# Mutations in a nanobody designed against a DUF5953 family protein

The target is a DUF5953 family protein from Archangiaceae.

Target sequence: MTATSRSLSLVAYAPALTRDDGRPLTIVHGMERAFPGLHLGWMISEEGQRIPLQERDAFVSRERKDGGFPLLRNGDDRFRVTVTGWERPAGTSPGGQAQFEVHANLPLNVGGMAAADVLEAVGEGARAFWGHVDPGGRSTP

Starting nanobody, numbered sequentially along the chain: EVQLVESGGGVVQPGGSLRLSCVASRINFAFSQMAWYRQTPGNQRDWLATIDFSGRTSYADSVKGRFTVSRDNAKNTVYLQMNSLRPEDTALYYCRDLVGDYWGQGTLVTVSS

Co-folded model of the target and the binder:
């Protein structure tokens, strides 16, 4: 029952979102440029269902009241990539300031260089001041 | 590596209450989105509730008002408080990390008189 696939979780911390902030879309485009063939064209609903996004860029560009964008993913179940982001309110962040936090998961089976390129794209798109990468888990195919 | 371990299942009479726990390890729990599902034999897993990293919750209509999902980030744990249980709630209950798509092994809840 042991899974053979490995993944990485990466988290970037950045200045709080502003109204009409372009960073969510910049992050998504950056990830797609960093990993050829990646298309983050689906969202994961609150029910855990994969929903295709007809106008992904427009959808991502809309800001939500809760300061973030939904859990996005690609269409490949064997090679799952996800990204999401949210704004932590000022009262809940370590520095007392509101922050934009971005969390992405990607499989390690594409190689460490691809993972590093995606991490860099997320950090640059978010204008992150800090981030970390943690081992994810293994999934059973 | 990643493990999600459910507990708290058992046998309870109709109208009773149970509290399920799901302890996560080796995930970035504070930034997770956690959900609960249940499954009866021969059926697909049914979504019940989701709690995001900020504590926002949503529920399936079938359990709204009776079930409450909550989280304790210090303990890497998500909970499902189940009240006013009915025989139809008998199922194997699973937690899931929506970000990483990891599932627990399940905990059995039996509601019978």
């Amino acid at each position: 029952m042991t899974a053979t696939s490995r993944s990485l979780s990466l988290v970037a911390y950045a200045p709080a979102l502003t109204r009409d902030d372009g960073r969510p879309l910049t992050i998504v485009h950056g990830m797609e440029r960093a990993f050829p063939g990646l298309h983050l064209g689906w969202m994961i609903s609150e029910e855990g269902q994969r929903i295709p996004l007809q106008e992904r860029d427009a959808f991502v560009s809309r800001e939500r009241k809760d300061g973030g964008f939904p859990l996005l993913r690609n269409g490949d179940d064997r090679f799952r990539v996800t990204v999401t982001g949210w704004e932590r309110p000022a009262g809940t962040s370590p520095g007392g300031q509101a922050q934009f936090e971005v969390h992405a998961n990607l499989p390690l089976n594409v190689g460490g260089m691809a993972a590093a390129d995606v991490l860099e794209a997320v950090g640059e798109g978010a204008r992150a001041f800090w981030g970390h990468v943690d081992p994810g888990g293994r999934s059973t195919p | 590596e990643v493990q999600l371990v459910e507990s708290g299942g058992g046998v309870v009479q109709p109208g009773g209450s149970l509290r399920l726990s799901c302890v996560a390890s080796r995930i970035n729990f504070a930034f997770s989105q956690m959900a609960w599902y249940r499954q009866t034999p021969g059926n697909q897993r049914d979504w019940l509730a989701t709690i995001d990293f900020s504590g926002r919750t949503s529920y399936a209509d079938s359990v709204k008002g009776r079930f409450t999902v909550s989280r304790d980030n210090a303990k890497n744990t998500v909970y499902l408080q189940m009240n006013s249980l009915r025989p139809e709630d008998t199922a194997l209950y699973y937690c899931r990390d929506l970000v990483g798509d990891y599932w627990g092994q399940g905990t059995l809840v039996t509601v019978s008189s």

All structures and binding effects described here are computed, not measured.

## Trial 1: aspartate in place of Gly100

Aspartate in place of Gly100, in the binder's CDR3, underperforms the starting design in silico. Glycine has no stable target contact, and aspartate only grazes the target's Arg80. The new charge finds no salt bridge, and the loop may miss glycine's flexibility.

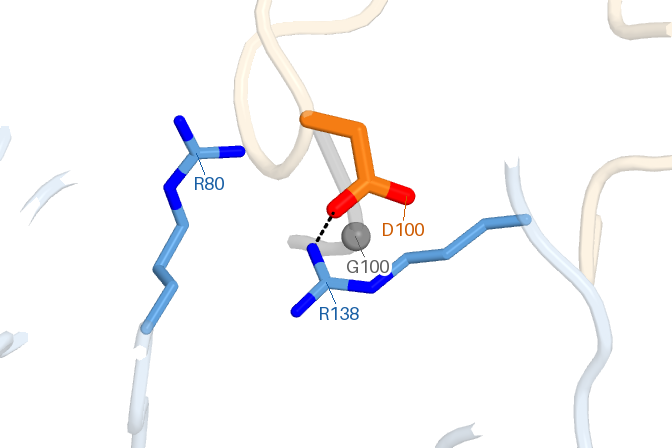
Aspartate in place of Gly100 with target Arg80 and Arg138; close-ups show old side chains in gray, new ones in orange and target residues in blue. These views use one predicted model apiece and draw its polar contacts as dashes; some don't hold up in repeat predictions, and the text doesn't count them.

## Trial 2: aspartate in place of Asn28

With aspartate in place of Asn28 in CDR1, the design underperforms the current lead in silico. Asparagine brushes the target's Val11, His132 and Asp134, while aspartate brushes Val11 and His103. A negative charge may be unwelcome near Asp134, though such faint contacts settle little.

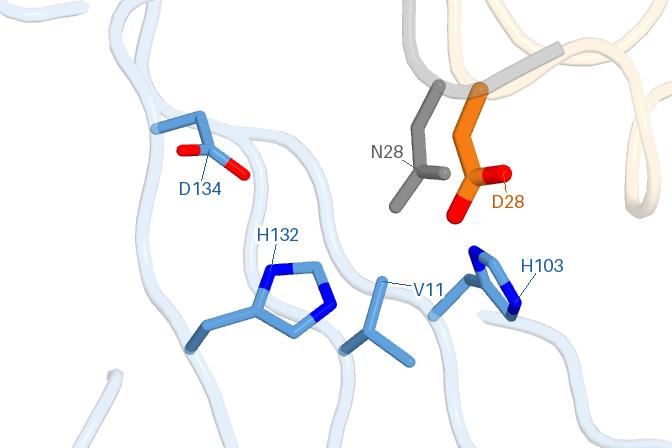
Aspartate in place of Asn28, with target Val11, His103, His132 and Asp134.

## Trial 3: arginine in place of Thr50

Arginine in place of Thr50 in CDR2 roughly matches the current lead in silico, and threonine stays. Arginine keeps threonine's hydrogen bond to the backbone of target Glu46, adds one to the Ser45 backbone, and forms a salt bridge with Glu46. However, it lies near the target's positive Lys65. The pose shifts, bringing binder Arg26 onto target Gly137 and taking binder Leu98 off target Gly48. Gains and losses appear to cancel.

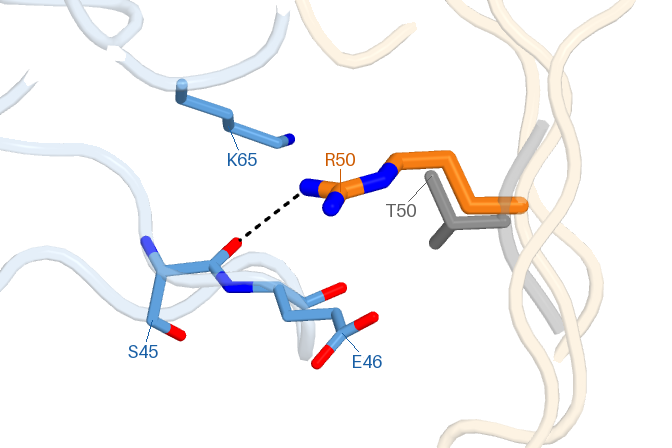
Arginine in place of Thr50, with target Ser45, Glu46 and Lys65.

## Trial 4: threonine in place of Val99

Threonine in place of Val99 in CDR3 underperforms in silico. Valine rests against the target's Leu71 and Asn105, whereas threonine keeps only Leu71. The side chains are similar in shape, so exchanging a methyl for a hydroxyl probably costs nonpolar contact.

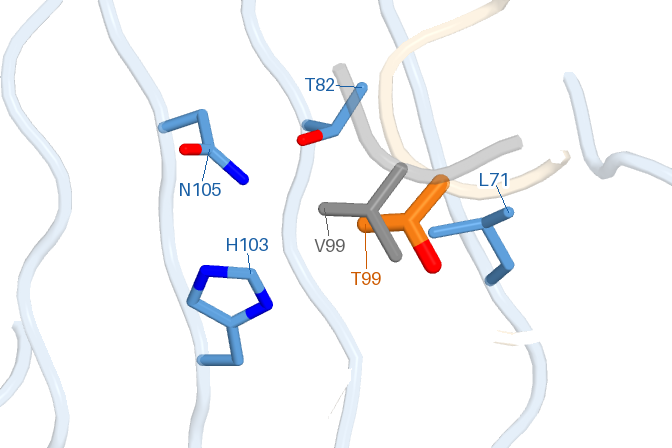
Threonine in place of Val99, with target Leu71, Thr82, His103 and Asn105.

## Trial 5: proline in place of Ser54

Proline in place of Ser54 in CDR2 outperforms the current lead in silico and is carried forward. Serine has no lasting target contact, but proline settles against the target's Trp86 as the pose shifts. Its ring suits an aromatic surface and may also stiffen the loop.

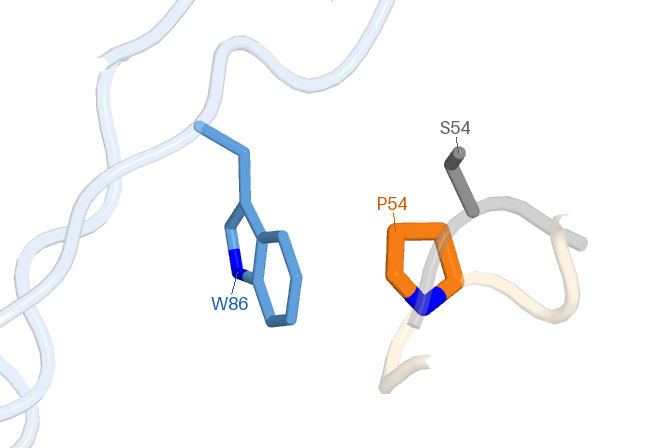
Proline in place of Ser54, with target Trp86.

## Trial 6: phenylalanine in place of Arg56, glutamate in place of Asp101

Together, phenylalanine in place of Arg56 (CDR2) and glutamate in place of Asp101 (CDR3) underperform in silico. Phenylalanine still touches the target's Asp66 but cannot reproduce arginine's salt bridge. Glutamate trades aspartate's salt bridge with target Arg80 for bridges with target Arg50 and Arg73, near the like-charged Asp77. The binder's Leu98 and Val99 lose their backbone hydrogen bonds to Arg80, while Gly100 gains one. This trial cannot separate the two mutations' effects.

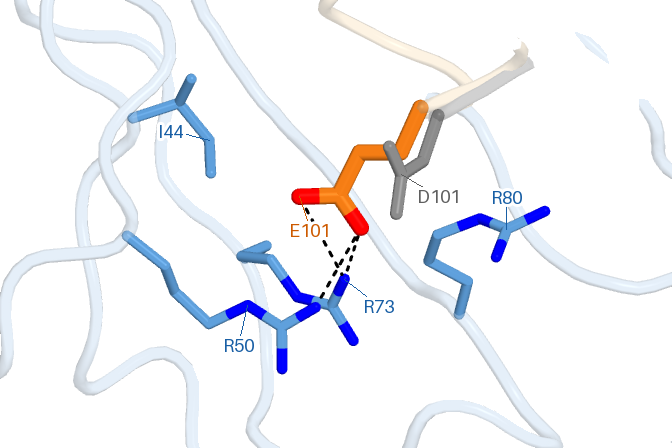
Glutamate in place of Asp101, with target Ile44, Arg50, Arg73 and Arg80.

## Trial 7: arginine in place of Ser32, tyrosine in place of Gln33

The CDR1 pair of arginine in place of Ser32 and tyrosine in place of Gln33 outperforms the current lead in silico, and both are kept. Serine makes no consistent contact, whereas the longer arginine hydrogen-bonds to the target's Asn105. Glutamine only skims target Leu71 and Thr84, whereas tyrosine lays its ring against Leu71. Either gain could outweigh the hydrogen bond lost between binder Ser58 and target Glu46.

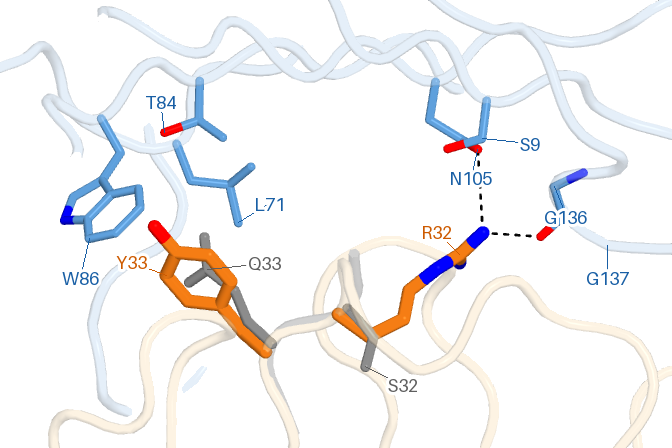
Arginine in place of Ser32 and tyrosine in place of Gln33, with target Ser9, Leu71, Thr84, Trp86, Asn105, Gly136 and Gly137.

## Trial 8: glutamate in place of Asp101

On its own, glutamate in place of Asp101 underperforms in silico. The longer side chain again leaves target Arg80 for salt bridges with Arg50 and Arg73, close to Asp77. Binder Gly100 again takes over the backbone bonding to Arg80 from Leu98 and Val99, and Val99 loses target Asn105. The new salt bridges seem not to repay this rearrangement of CDR3.

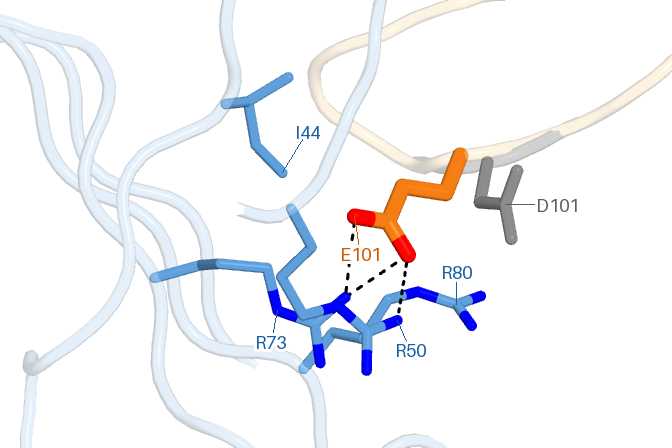
Glutamate in place of Asp101, with target Ile44, Arg50, Arg73 and Arg80.

## Trial 9: alanine in place of Gly100, histidine in place of Tyr102

Combining alanine in place of Gly100 with histidine in place of Tyr102, both in CDR3, yields a design that underperforms in silico. Alanine, like glycine, barely reaches the target. Histidine turns tyrosine's glancing contacts into packing against target Gly136 and Gly137, with a hydrogen bond to the Gly137 backbone. The pose shifts, and binder Arg26 and Arg32 gain salt bridges, but binder Asn28 loses its hydrogen bond to target Ser9 and Phe31 leaves target Val11 and His103. Those CDR1 losses may dominate, though neither mutation can be singled out.

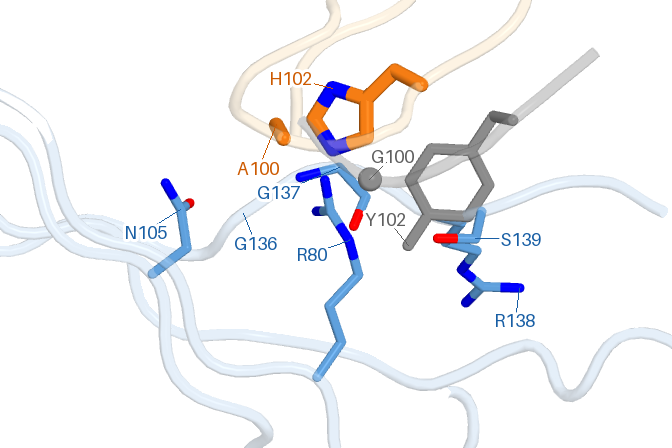
Alanine in place of Gly100 and histidine in place of Tyr102, with target Arg80, Asn105, Gly136, Gly137, Arg138 and Ser139.

## Trial 10: leucine in place of Asn28

Leucine in place of Asn28 underperforms the current lead in silico. In this background, asparagine hydrogen-bonds to the target's Ser9. Leucine cannot, and leans on target Asp134 instead, apparently a poor exchange here.

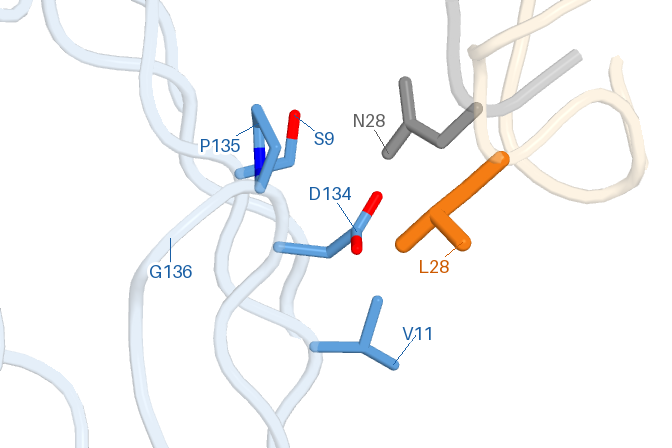
Leucine in place of Asn28, with target Ser9, Val11, Asp134, Pro135 and Gly136.

## Trial 11: serine in place of Phe31

With serine in place of Phe31 in CDR1, the design outperforms in silico and becomes the current lead. Phenylalanine covers the target's Val11 and His103; serine gives up Val11 but both touches and hydrogen-bonds to His103. The binder's Asn28, Phe53 and Val99 gain packing against target Ser9, Thr84 and Thr82, respectively, although binder Arg56 loses packing against Asp66. The smaller residue may let the loops sit closer to the target's strands.

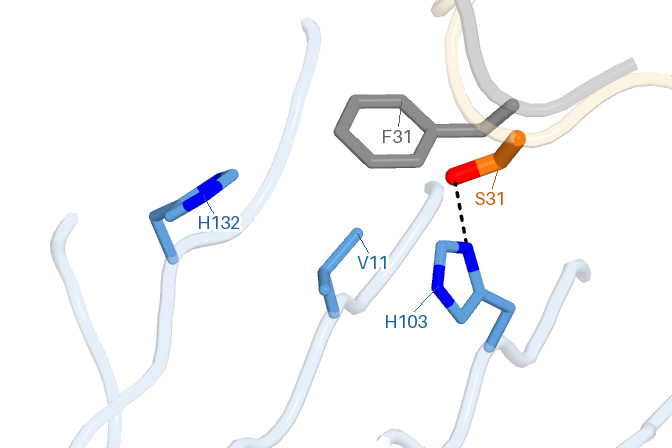
Serine in place of Phe31, with target Val11, His103 and His132.

## Trial 12: threonine in place of Val99

Threonine in place of Val99 underperforms in silico in this background too. Valine contacts the target's Leu71, Thr82 and Asn105 and hydrogen-bonds to Arg80 through its backbone. Threonine retains only Thr82, and neighboring binder Leu98 loses target Ile44. Although binder Asp101 regains its salt bridge with Arg80, both threonine trials suggest a preference for a nonpolar side chain here.

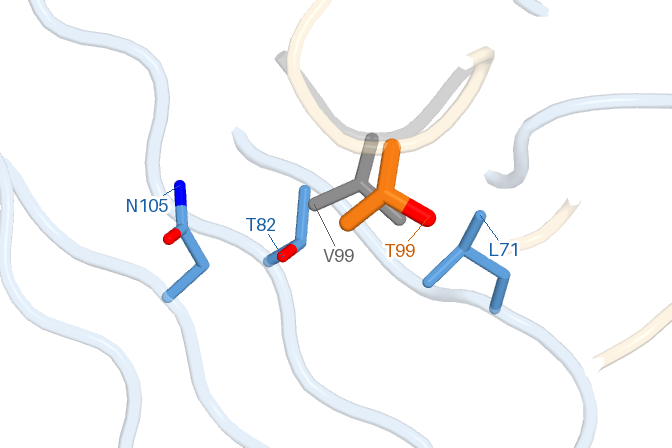
Threonine in place of Val99, with target Leu71, Thr82 and Asn105.

## Trial 13: leucine in place of Asn28, proline in place of Phe53

Leucine in place of Asn28, paired with proline in place of Phe53 in CDR2, outperforms the current lead in silico, and both are carried forward. Leucine lies against target Ser9 and Asp134, as asparagine now does, so no Ser9 hydrogen bond is sacrificed this time. Proline keeps phenylalanine's contact with target Trp86 but releases Thr84 and His103. Binder Tyr33 now packs against Thr84, perhaps using the vacated space, while binder Arg56 and Tyr102 gain packing against target Asp66 and Thr4. Neither mutation is tested alone in this background, so the credit belongs to the pair.

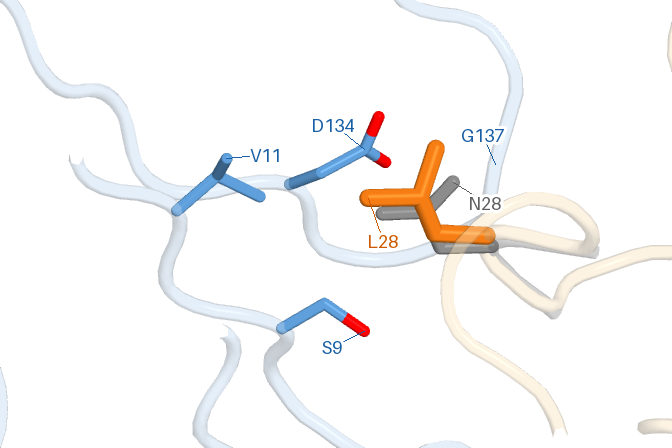
Leucine in place of Asn28, with target Ser9, Val11, Asp134 and Gly137.

## Trial 14: glutamate in place of Tyr102

Glutamate in place of Tyr102 performs on a par with the current lead in silico, so tyrosine remains. Tyrosine lies along the target's Thr4 and Ser5 and hydrogen-bonds to the Ser5 backbone, while glutamate merely grazes Thr4. The lost contacts do not explain the unchanged result.

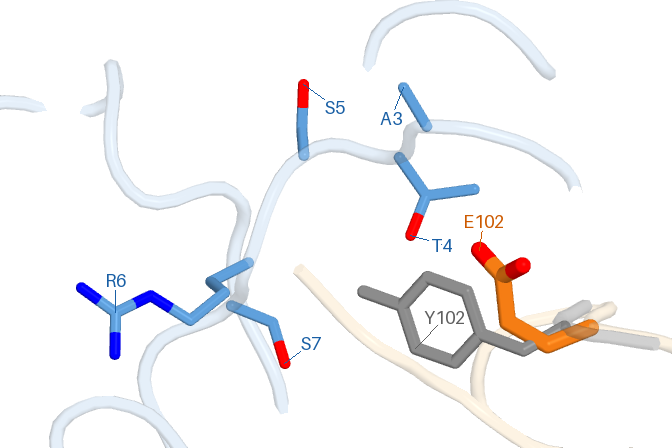
Glutamate in place of Tyr102, with target Ala3, Thr4, Ser5, Arg6 and Ser7.

## Trial 15: alanine in place of Ser31 and Leu98

Alanine in place of both Ser31 (CDR1) and Leu98 (CDR3) underperforms by a wide margin in silico. Ala31 still touches target His103 but lacks serine's hydrogen-bonding hydroxyl. Ala98 keeps the backbone bond to target Arg80 but loses leucine's packing against Ile44 and Gly48. The pose shifts: binder Val99 leaves target Thr82, Tyr102 leaves target Thr4 and Ser5, and binder Arg96 approaches the like-charged Arg80. Either truncation, or both, could be responsible.

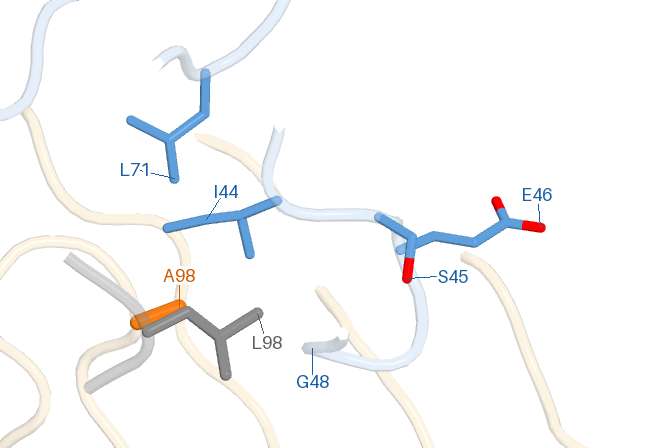
Alanine in place of Leu98, with target Ile44, Ser45, Glu46, Gly48 and Leu71.

## The resulting design

The best design comes from trial 13 and carries the mutations to Leu28, Ser31, Arg32, Tyr33, Pro53 and Pro54. It far outperforms the starting nanobody in silico, with a confidently predicted interface.

Final sequence: EVQLVESGGGVVQPGGSLRLSCVASRILFASRYMAWYRQTPGNQRDWLATIDPPGRTSYADSVKGRFTVSRDNAKNTVYLQMNSLRPEDTALYYCRDLVGDYWGQGTLVTVSS

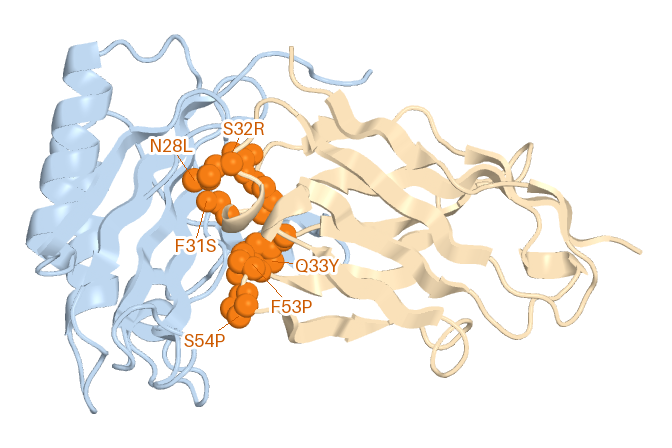
The final complex, with the target in pale blue, the binder in pale orange and side chains that differ from the start as orange spheres.

## What the target wants from a binder

In CDR1, the predictions favor a small hydrogen-bonding residue at 31 for target His103. They also favor, as a pair, a long donor at 32 reaching target Ser9 and Asn105 and an aromatic at 33 against Leu71 and Thr84. Leucine at 28 is favored only alongside Ser31 and Pro53.

In CDR2, the models favor compact prolines at 53 and 54 against target Trp86, and retain Arg56 opposite Asp66. Binder Tyr37, Trp47, Thr50 and Ser58 hold the target's Glu46–Glu47 loop, largely through hydrogen bonds.

In CDR3, the predictions favor nonpolar side chains at 98, against target Ile44 and Gly48, and at 99, against Leu71, Thr82 and Asn105, with both backbones bonded to Arg80. Glycine at 100 and the short aspartate at 101 are best kept, while 102 tolerates glutamate.

The predictions disfavor aspartate at 28 or 100, threonine at 99, glutamate at 101, and trimming both 31 and 98 to alanine. Added salt bridges bring no predicted gain in these trials when existing packing or backbone hydrogen bonds are lost with them.